Mutating a nanobody against arsenate reductase

The target is arsenate reductase from a Flavobacteriales bacterium, a type of enzyme that reduces arsenate to arsenite.

Target sequence: MKIYHNPRCSKSRNTLSALQQKSNNIEVIFYLKTSFKKNEILDILKKLNKNPFELIRKQEKIWKEKYQKRNITDQNEIIRILIKHPILIERPILIGEKFGVIGRDIESIEQFFHQEGI

Starting nanobody sequence: QVQLVESGGGLVQPGGSLRLSCAASGSAVSLYGVGWYRQAPGEQRESVASMLVRGITSYADSVKGRFTISRDNAKNTVALQMNSLKPEDTAVYYCHADGAYDDDDDQYWGQGTQVTVSS

Structure prediction before any mutation:
Amino acid sequence: MKIYHNPRCSKSRNTLSALQQKSNNIEVIFYLKTSFKKNEILDILKKLNKNPFELIRKQEKIWKEKYQKRNITDQNEIIRILIKHPILIERPILIGEKFGVIGRDIESIEQFFHQEGI
Amino acid sequence: QVQLVESGGGLVQPGGSLRLSCAASGSAVSLYGVGWYRQAPGEQRESVASMLVRGITSYADSVKGRFTISRDNAKNTVALQMNSLKPEDTAVYYCHADGAYDDDDDQYWGQGTQVTVSS
């Protein structure tokens, strides 16, 4: 199991703690320090069952200043933007074998535990 | 690398339909995110339809419900079905392919095909 983690985000820290109480087999990915590959984002989107626009943190300064007014509708361009500016990606992301959630509320986290059998 | 050639543009009356086709060569179109862009004189190029590698589609608000992007992997083509055409749809339409790598050089464009919607 993987968690895409931002240690400066309280929801990300709380979700990591909850996941660690349930499992010893967790890969923690500090995605702000690592490079995303395009195939990695595509796999995440598939497991989340979301389009790329649903990953965007629209409150971020870089989005408001550089991208918001461009009215971008090309999903492929959004993926390139998320790779270039990973702070724009909603966090934390929990990824299992065939399923994932954005682990920002208890219902989503409990759904992930159920799907992973933990 | 992939090479893209558009066809199917032309003159059509308002309310009419056109089907654009984009023939891909040199590589399988199934390996790419694909899309259609358009550019009217004096305007910036804008995306009207996009499809992820896995087939998930998205559309600009101005064309939702009227345009449909499709991909035929067996024929190695991408298509844009355009219905209920309006004068504001007049533009050069470009086929676009977005490769597996995040390098800006891994994007490919066709030469464009003119669509003119006029009485």

The site comprises helical residues, including Lys38, Gln75, Asn76, Arg80 and Lys84, and loop residues such as Thr73 and Asp74. Numbering runs sequentially along each chain, without an antibody scheme. All structures and binding effects here are computed, not measured. Each mutant is compared with the template, the best nanobody so far.

Problem: What happens with valine in place of Gly33 in CDR1 and isoleucine in place of Asp103 in CDR3?

Solution: The mutant ranks far lower. The original residues only graze the target's Asn76 and Arg80, respectively, yet the calculation now finds no reliable pose. Either mutation could be responsible.

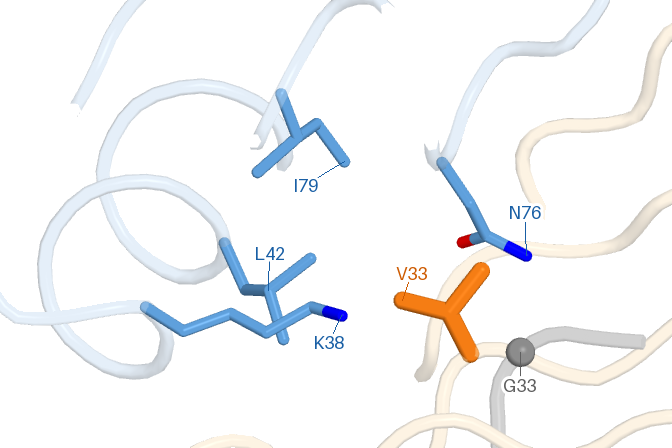
Position 33, glycine (old, gray) to valine (new, orange), with target Lys38, Leu42, Asn76 and Ile79 (blue). Each close-up shows one of several predicted models, with close polar atoms joined by dashes; the text counts only contacts that most of the models share.

Problem: How does arginine in place of Val53 in CDR2 fare?

Solution: It is strongly disfavored by the calculation. Valine has no steady target contact to lose, but a long, positive side chain may suit this lysine-rich surface poorly. No dependable pose emerges.

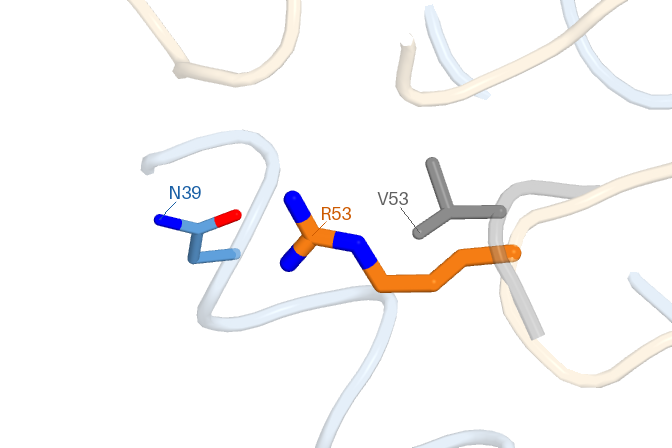
Arginine at 53, overlaid on the earlier pose, with target Asn39.

Problem: And leucine in place of Thr57, also in CDR2?

Solution: Predicted affinity is much lower. Threonine merely brushes the target's Gln75, so contacts do not explain why the pose becomes uncertain.

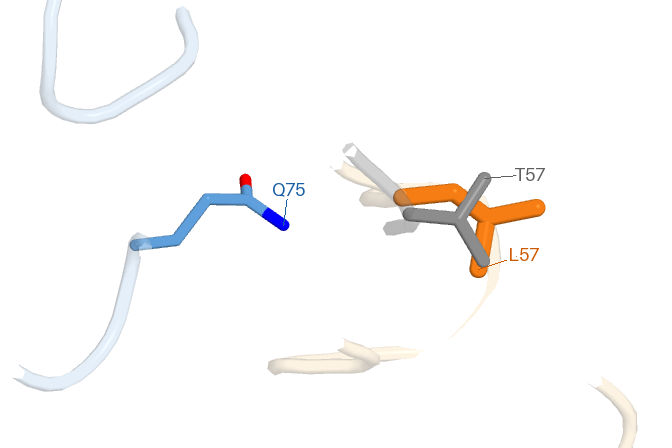
Leucine at 57, overlaid on the earlier pose, with target Gln75.

Problem: What does arginine in place of Asp102 do to CDR3?

Solution: The ranking is essentially unchanged, and the template stays. Aspartate hardly reaches the target's Arg80 and Ile83. Residues 102 and 103 gain backbone hydrogen bonds to target Lys38 while Gly99 loses its own, perhaps an even trade.

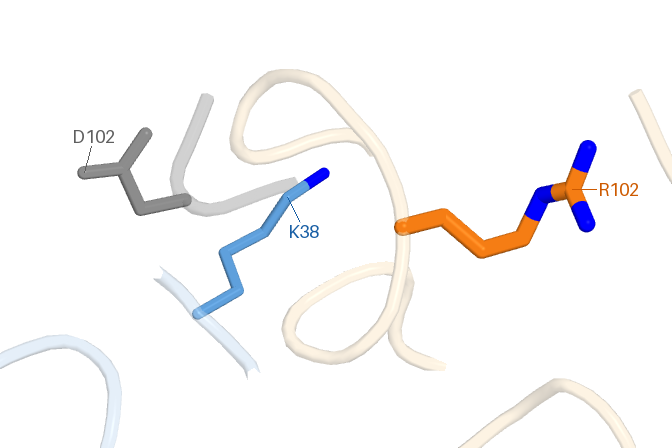
Arginine at 102 with target Lys38, the old binder overlaid on the new pose.

Problem: Consider alanine in place of Ser50 in CDR2, with tyrosine in place of Asp103. What follows?

Solution: This pair scores below the template. Alanine still rests against the target's Asp74 but, lacking a hydroxyl, loses serine's hydrogen bonds to target Gln75. Tyrosine finds no lasting partner. The pose shifts, costing Ser47 and Ile56 their contacts, though neither mutation can be blamed individually.

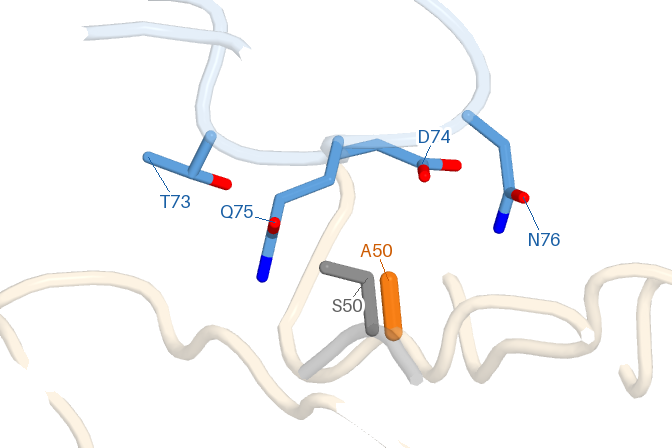
Alanine at 50 with target Thr73, Asp74, Gln75 and Asn76.

Problem: What about glutamate in place of Gly33?

Solution: The predicted effect is strongly negative, with no credible pose. Both mutants that add a side chain here lose the pose, suggesting little room beside the target's Asn76, or a backbone shape that needs glycine.

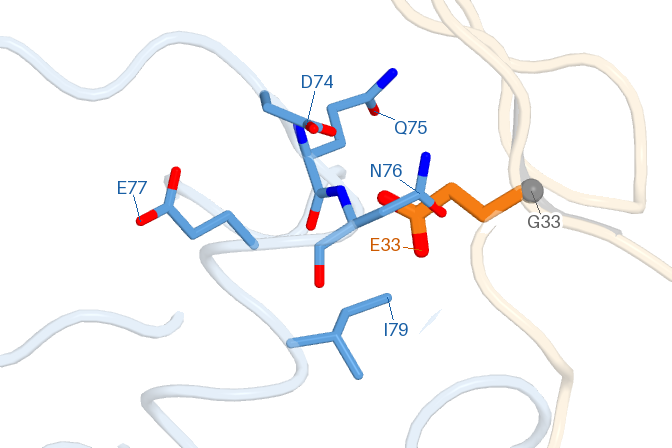
Glutamate at 33, overlaid on the earlier pose, with target Asp74 through Glu77 and Ile79.

Problem: Does leucine in place of Ile56 in CDR2 matter?

Solution: The mutant ranks higher and becomes the template. The backbone hydrogen bond to the target's Gln75 remains, and leucine, branching farther from the backbone, also lies against target Asn51. Elsewhere, Asp102 meets target Lys37. These additions may contribute.

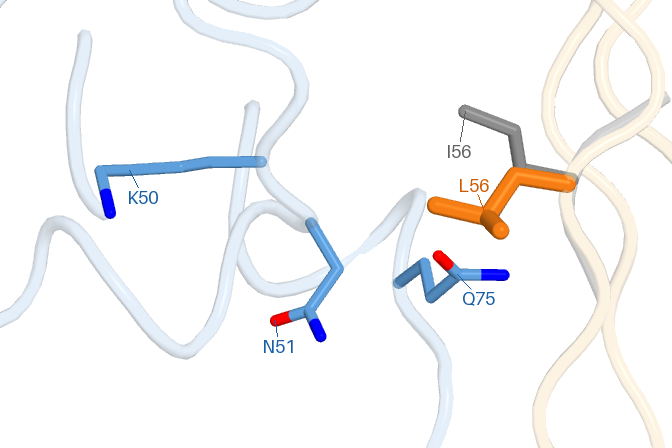
Leucine at 56 with target Lys50, Asn51 and Gln75.

Problem: How does CDR3 respond to arginine in place of Ala100?

Solution: The mutant scores far below the template. Alanine sits at the edge of contact with the target's Lys38, Asn39 and Leu42; with arginine, no convincing pose is found. Crowding or repulsion from the lysine are plausible causes.

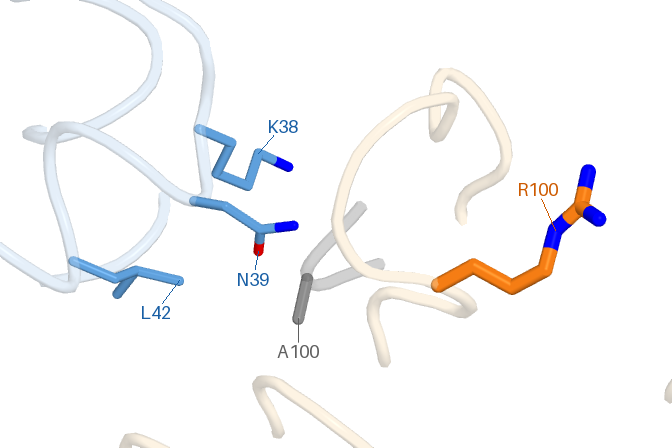
Arginine at 100, overlaid on the earlier pose, with target Lys38, Asn39 and Leu42.

Problem: What comes of histidine in place of Ser50?

Solution: Predicted affinity is far lower, and the pose is unresolved. Serine fits against the target's Asp74 while hydrogen-bonding to Gln75. Alanine lacks its hydroxyl and histidine is much bulkier, so the position probably needs something both small and polar.

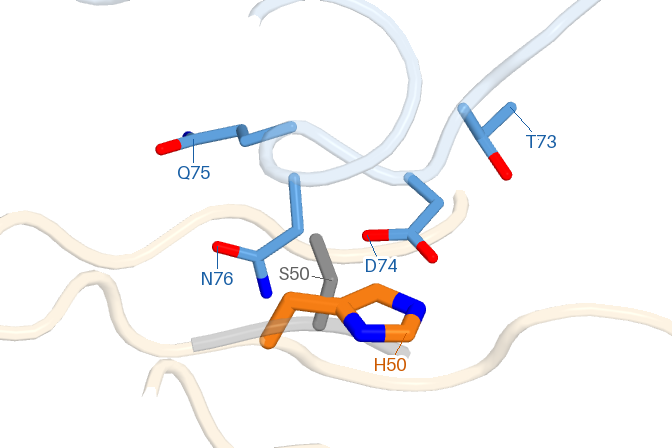
Histidine at 50 with target Thr73, Asp74, Gln75 and Asn76.

Problem: What is the effect of serine in place of Gly99 in CDR3?

Solution: The predicted effect is neutral, so glycine stays. Both residues hydrogen-bond to the target's Lys38 through the backbone, which a small side chain apparently leaves undisturbed.

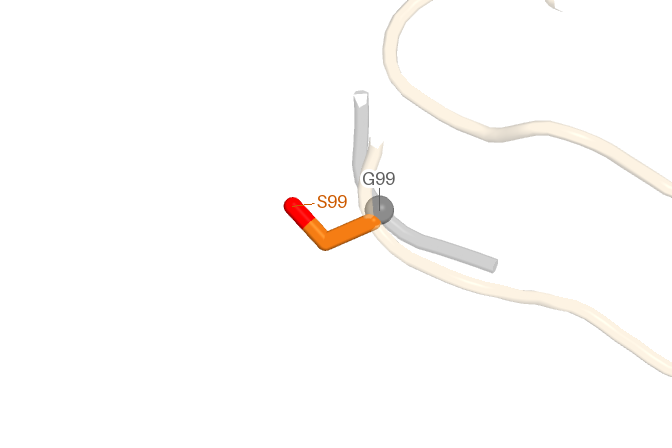
Serine at 99, with no target residue near enough to draw.

Problem: And serine in place of Tyr101, farther along CDR3?

Solution: This is favored by the calculation and carried forward. In the template, tyrosine only skims the target's Lys38 and Asn39, whereas serine's backbone hydrogen-bonds to target Arg80. Asp102 moves from target Lys37 to Ile83, and Asp104 gains a salt bridge with target Lys84. Removing the ring may let the loop settle against the helix.

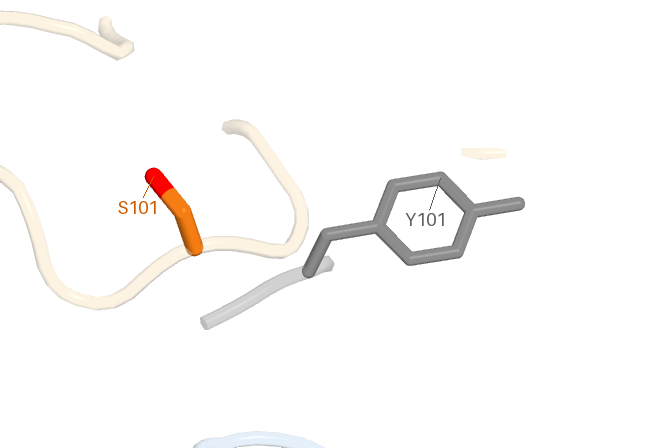
Serine at 101, the old binder overlaid on the new pose, with no target residue near enough to draw.

Problem: Where does phenylalanine in place of Gly99 rank?

Solution: It ranks lower. Glycine's backbone now bonds to both Lys38 and Arg80 of the target; phenylalanine keeps only the first. Asp98, Ser101 and Asp102 also lose contacts, despite a new backbone bond from Ser50 to target Gln75. Since serine is tolerated, bulk is the likely trouble.

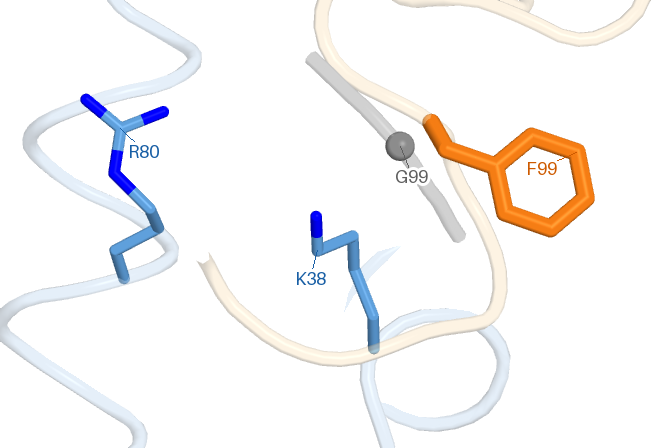
Phenylalanine at 99 with target Lys38 and Arg80.

Problem: What changes with asparagine in place of Asp98 in CDR3?

Solution: The calculation disfavors it heavily. Aspartate forms salt bridges with the target's Lys38 and Arg80. Asparagine, similar in shape but uncharged, still touches target Asn76 and hydrogen-bonds to Arg80, but forms neither bridge. Ser101, Asp103 and Asp104 lose bonds too, suggesting that this charge anchors the loop.

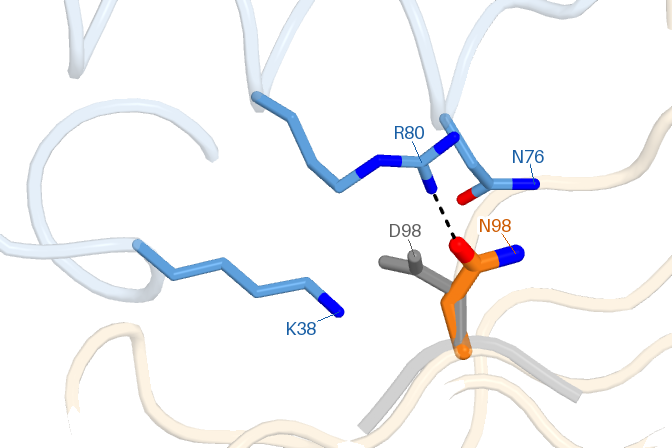
Asparagine at 98 with target Lys38, Asn76 and Arg80.

Problem: Now take asparagine in place of both Ser58 in CDR2 and Asp102. What results?

Solution: Predicted affinity is higher, and both mutations enter the template. Residue 58 keeps touching the target's Gln75 and adds a hydrogen bond to its Thr73 backbone, while Ser47 loses its bond to Thr73. Residue 102 stays against target Ile83, adding hydrogen bonds to the target's Phe36 and Lys38 backbones and, through its own backbone, to Arg80. Amides can donate hydrogen bonds as well as accept them, which may help, but the two contributions cannot be separated.

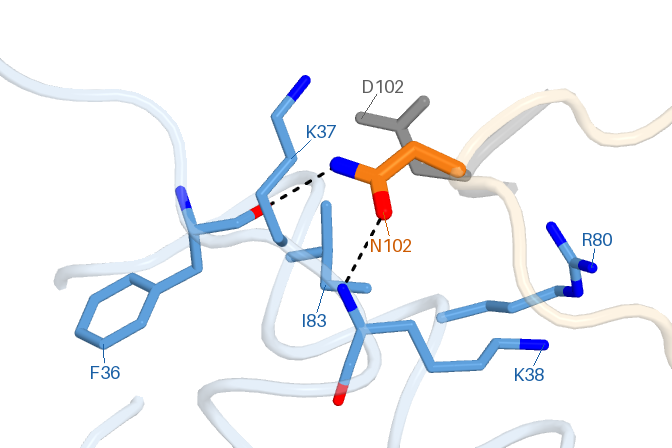
Asparagine at 102 with target Phe36, Lys37, Lys38, Arg80 and Ile83.

Problem: How does tryptophan in place of Leu52 in CDR2 compare?

Solution: It ranks much lower. Leucine nestles against the target's Pro52 and Gln75, while the mutant has no trustworthy pose. The double ring is probably too large.

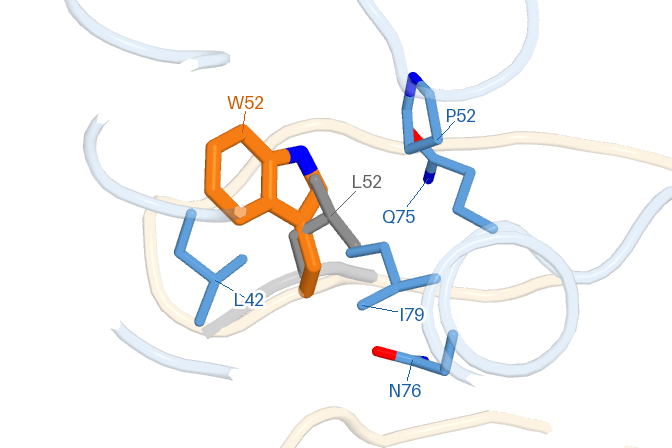
Tryptophan at 52, overlaid on the earlier pose, with target Leu42, Pro52, Gln75, Asn76 and Ile79.

Problem: What about valine in place of Leu56?

Solution: It scores about level with the template, which keeps leucine. The backbone bond to the target's Gln75 survives, contact with target Asn51 disappears, and Leu52 picks up target Leu42. Touching Asn51 therefore seems dispensable, and may not explain leucine's advantage over isoleucine.

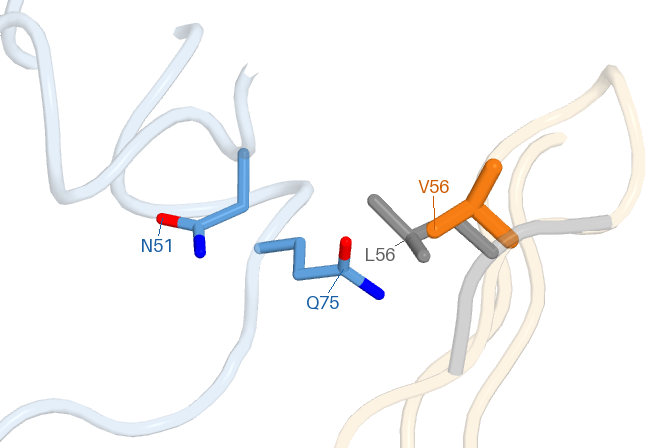
Valine at 56 with target Asn51 and Gln75.

Problem: What do tyrosine in place of Leu56 and isoleucine in place of Ala100 do together?

Solution: The predicted effect is negative. Tyrosine retains the bond to the target's Gln75 but misses Asn51. Isoleucine meets target Asn39, where alanine only grazed Lys38, and Leu52 gains target Asn76. Added bulk at either position might be responsible; the contacts leave it open.

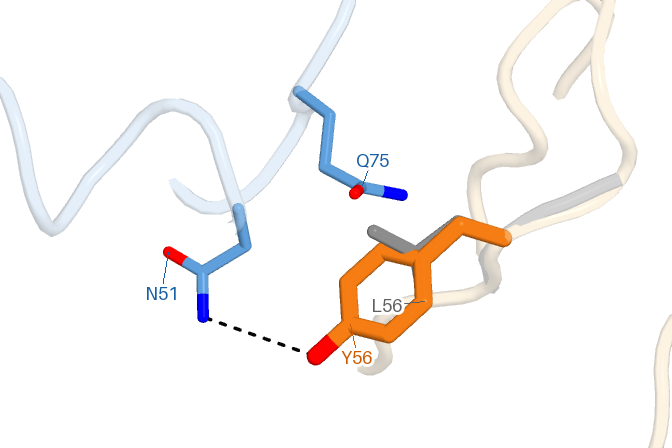
Tyrosine at 56 with target Asn51 and Gln75.

Problem: What follows from serine in place of Met51 in CDR2?

Solution: The mutant scores well below the template, by a large margin. Methionine's backbone hydrogen-bonds to the target's Asn76; serine scarcely contacts Gln75 or Asn76, although Leu52 gains target Ile79. Methionine's side chain presumably holds this backbone in position.

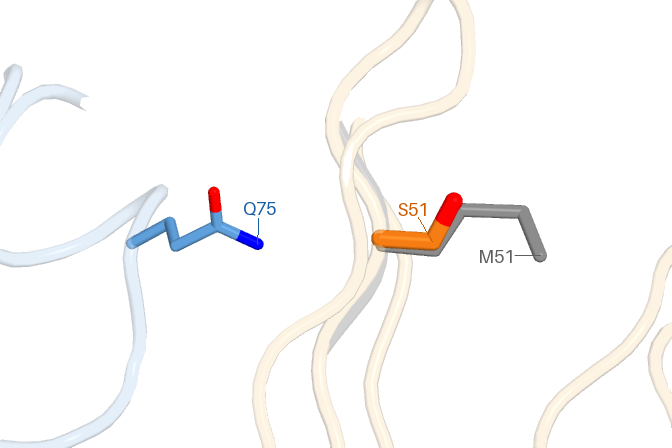
Serine at 51 with target Gln75.

The best design carries Leu56, Asn58, Ser101 and Asn102. It ranks far above the starting nanobody, with a confidently predicted interface.

Final sequence: QVQLVESGGGLVQPGGSLRLSCAASGSAVSLYGVGWYRQAPGEQRESVASMLVRGLTNYADSVKGRFTISRDNAKNTVALQMNSLKPEDTAVYYCHADGASNDDDDQYWGQGTQVTVSS

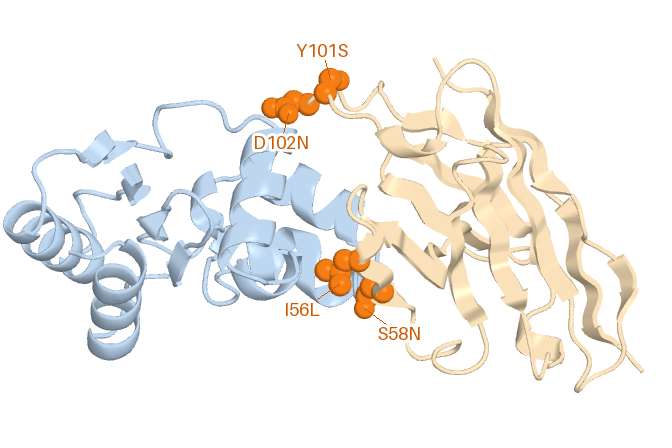
The final complex, target pale blue and nanobody pale orange, with side chains that differ from the start as orange spheres.

What does this target want? Against its Lys38, Arg80 and Lys84, the predictions favor an acidic CDR3 whose backbone is free to hydrogen-bond. That means above all a negative charge at nanobody position 98, supported by Asp104, with small residues at 99, 100 and 101.

Along the target's Thr73 to Asn76, they favor the nanobody's small, polar Ser50, methionine at 51 and moderate aliphatic side chains: leucine at 52, and leucine or valine at 56. Framework Tyr37 adds a hydrogen bond to target Asp74. Asparagines at nanobody positions 58 and 102, favored as a pair, reach the target's backbone.

The predictions argue against neutralizing the nanobody's Asp98, replacing Gly33, or putting rings at 50, 52 or 99, arginine at 53 or 100, or leucine at 57. Even positions with little target contact can have little tolerance for change.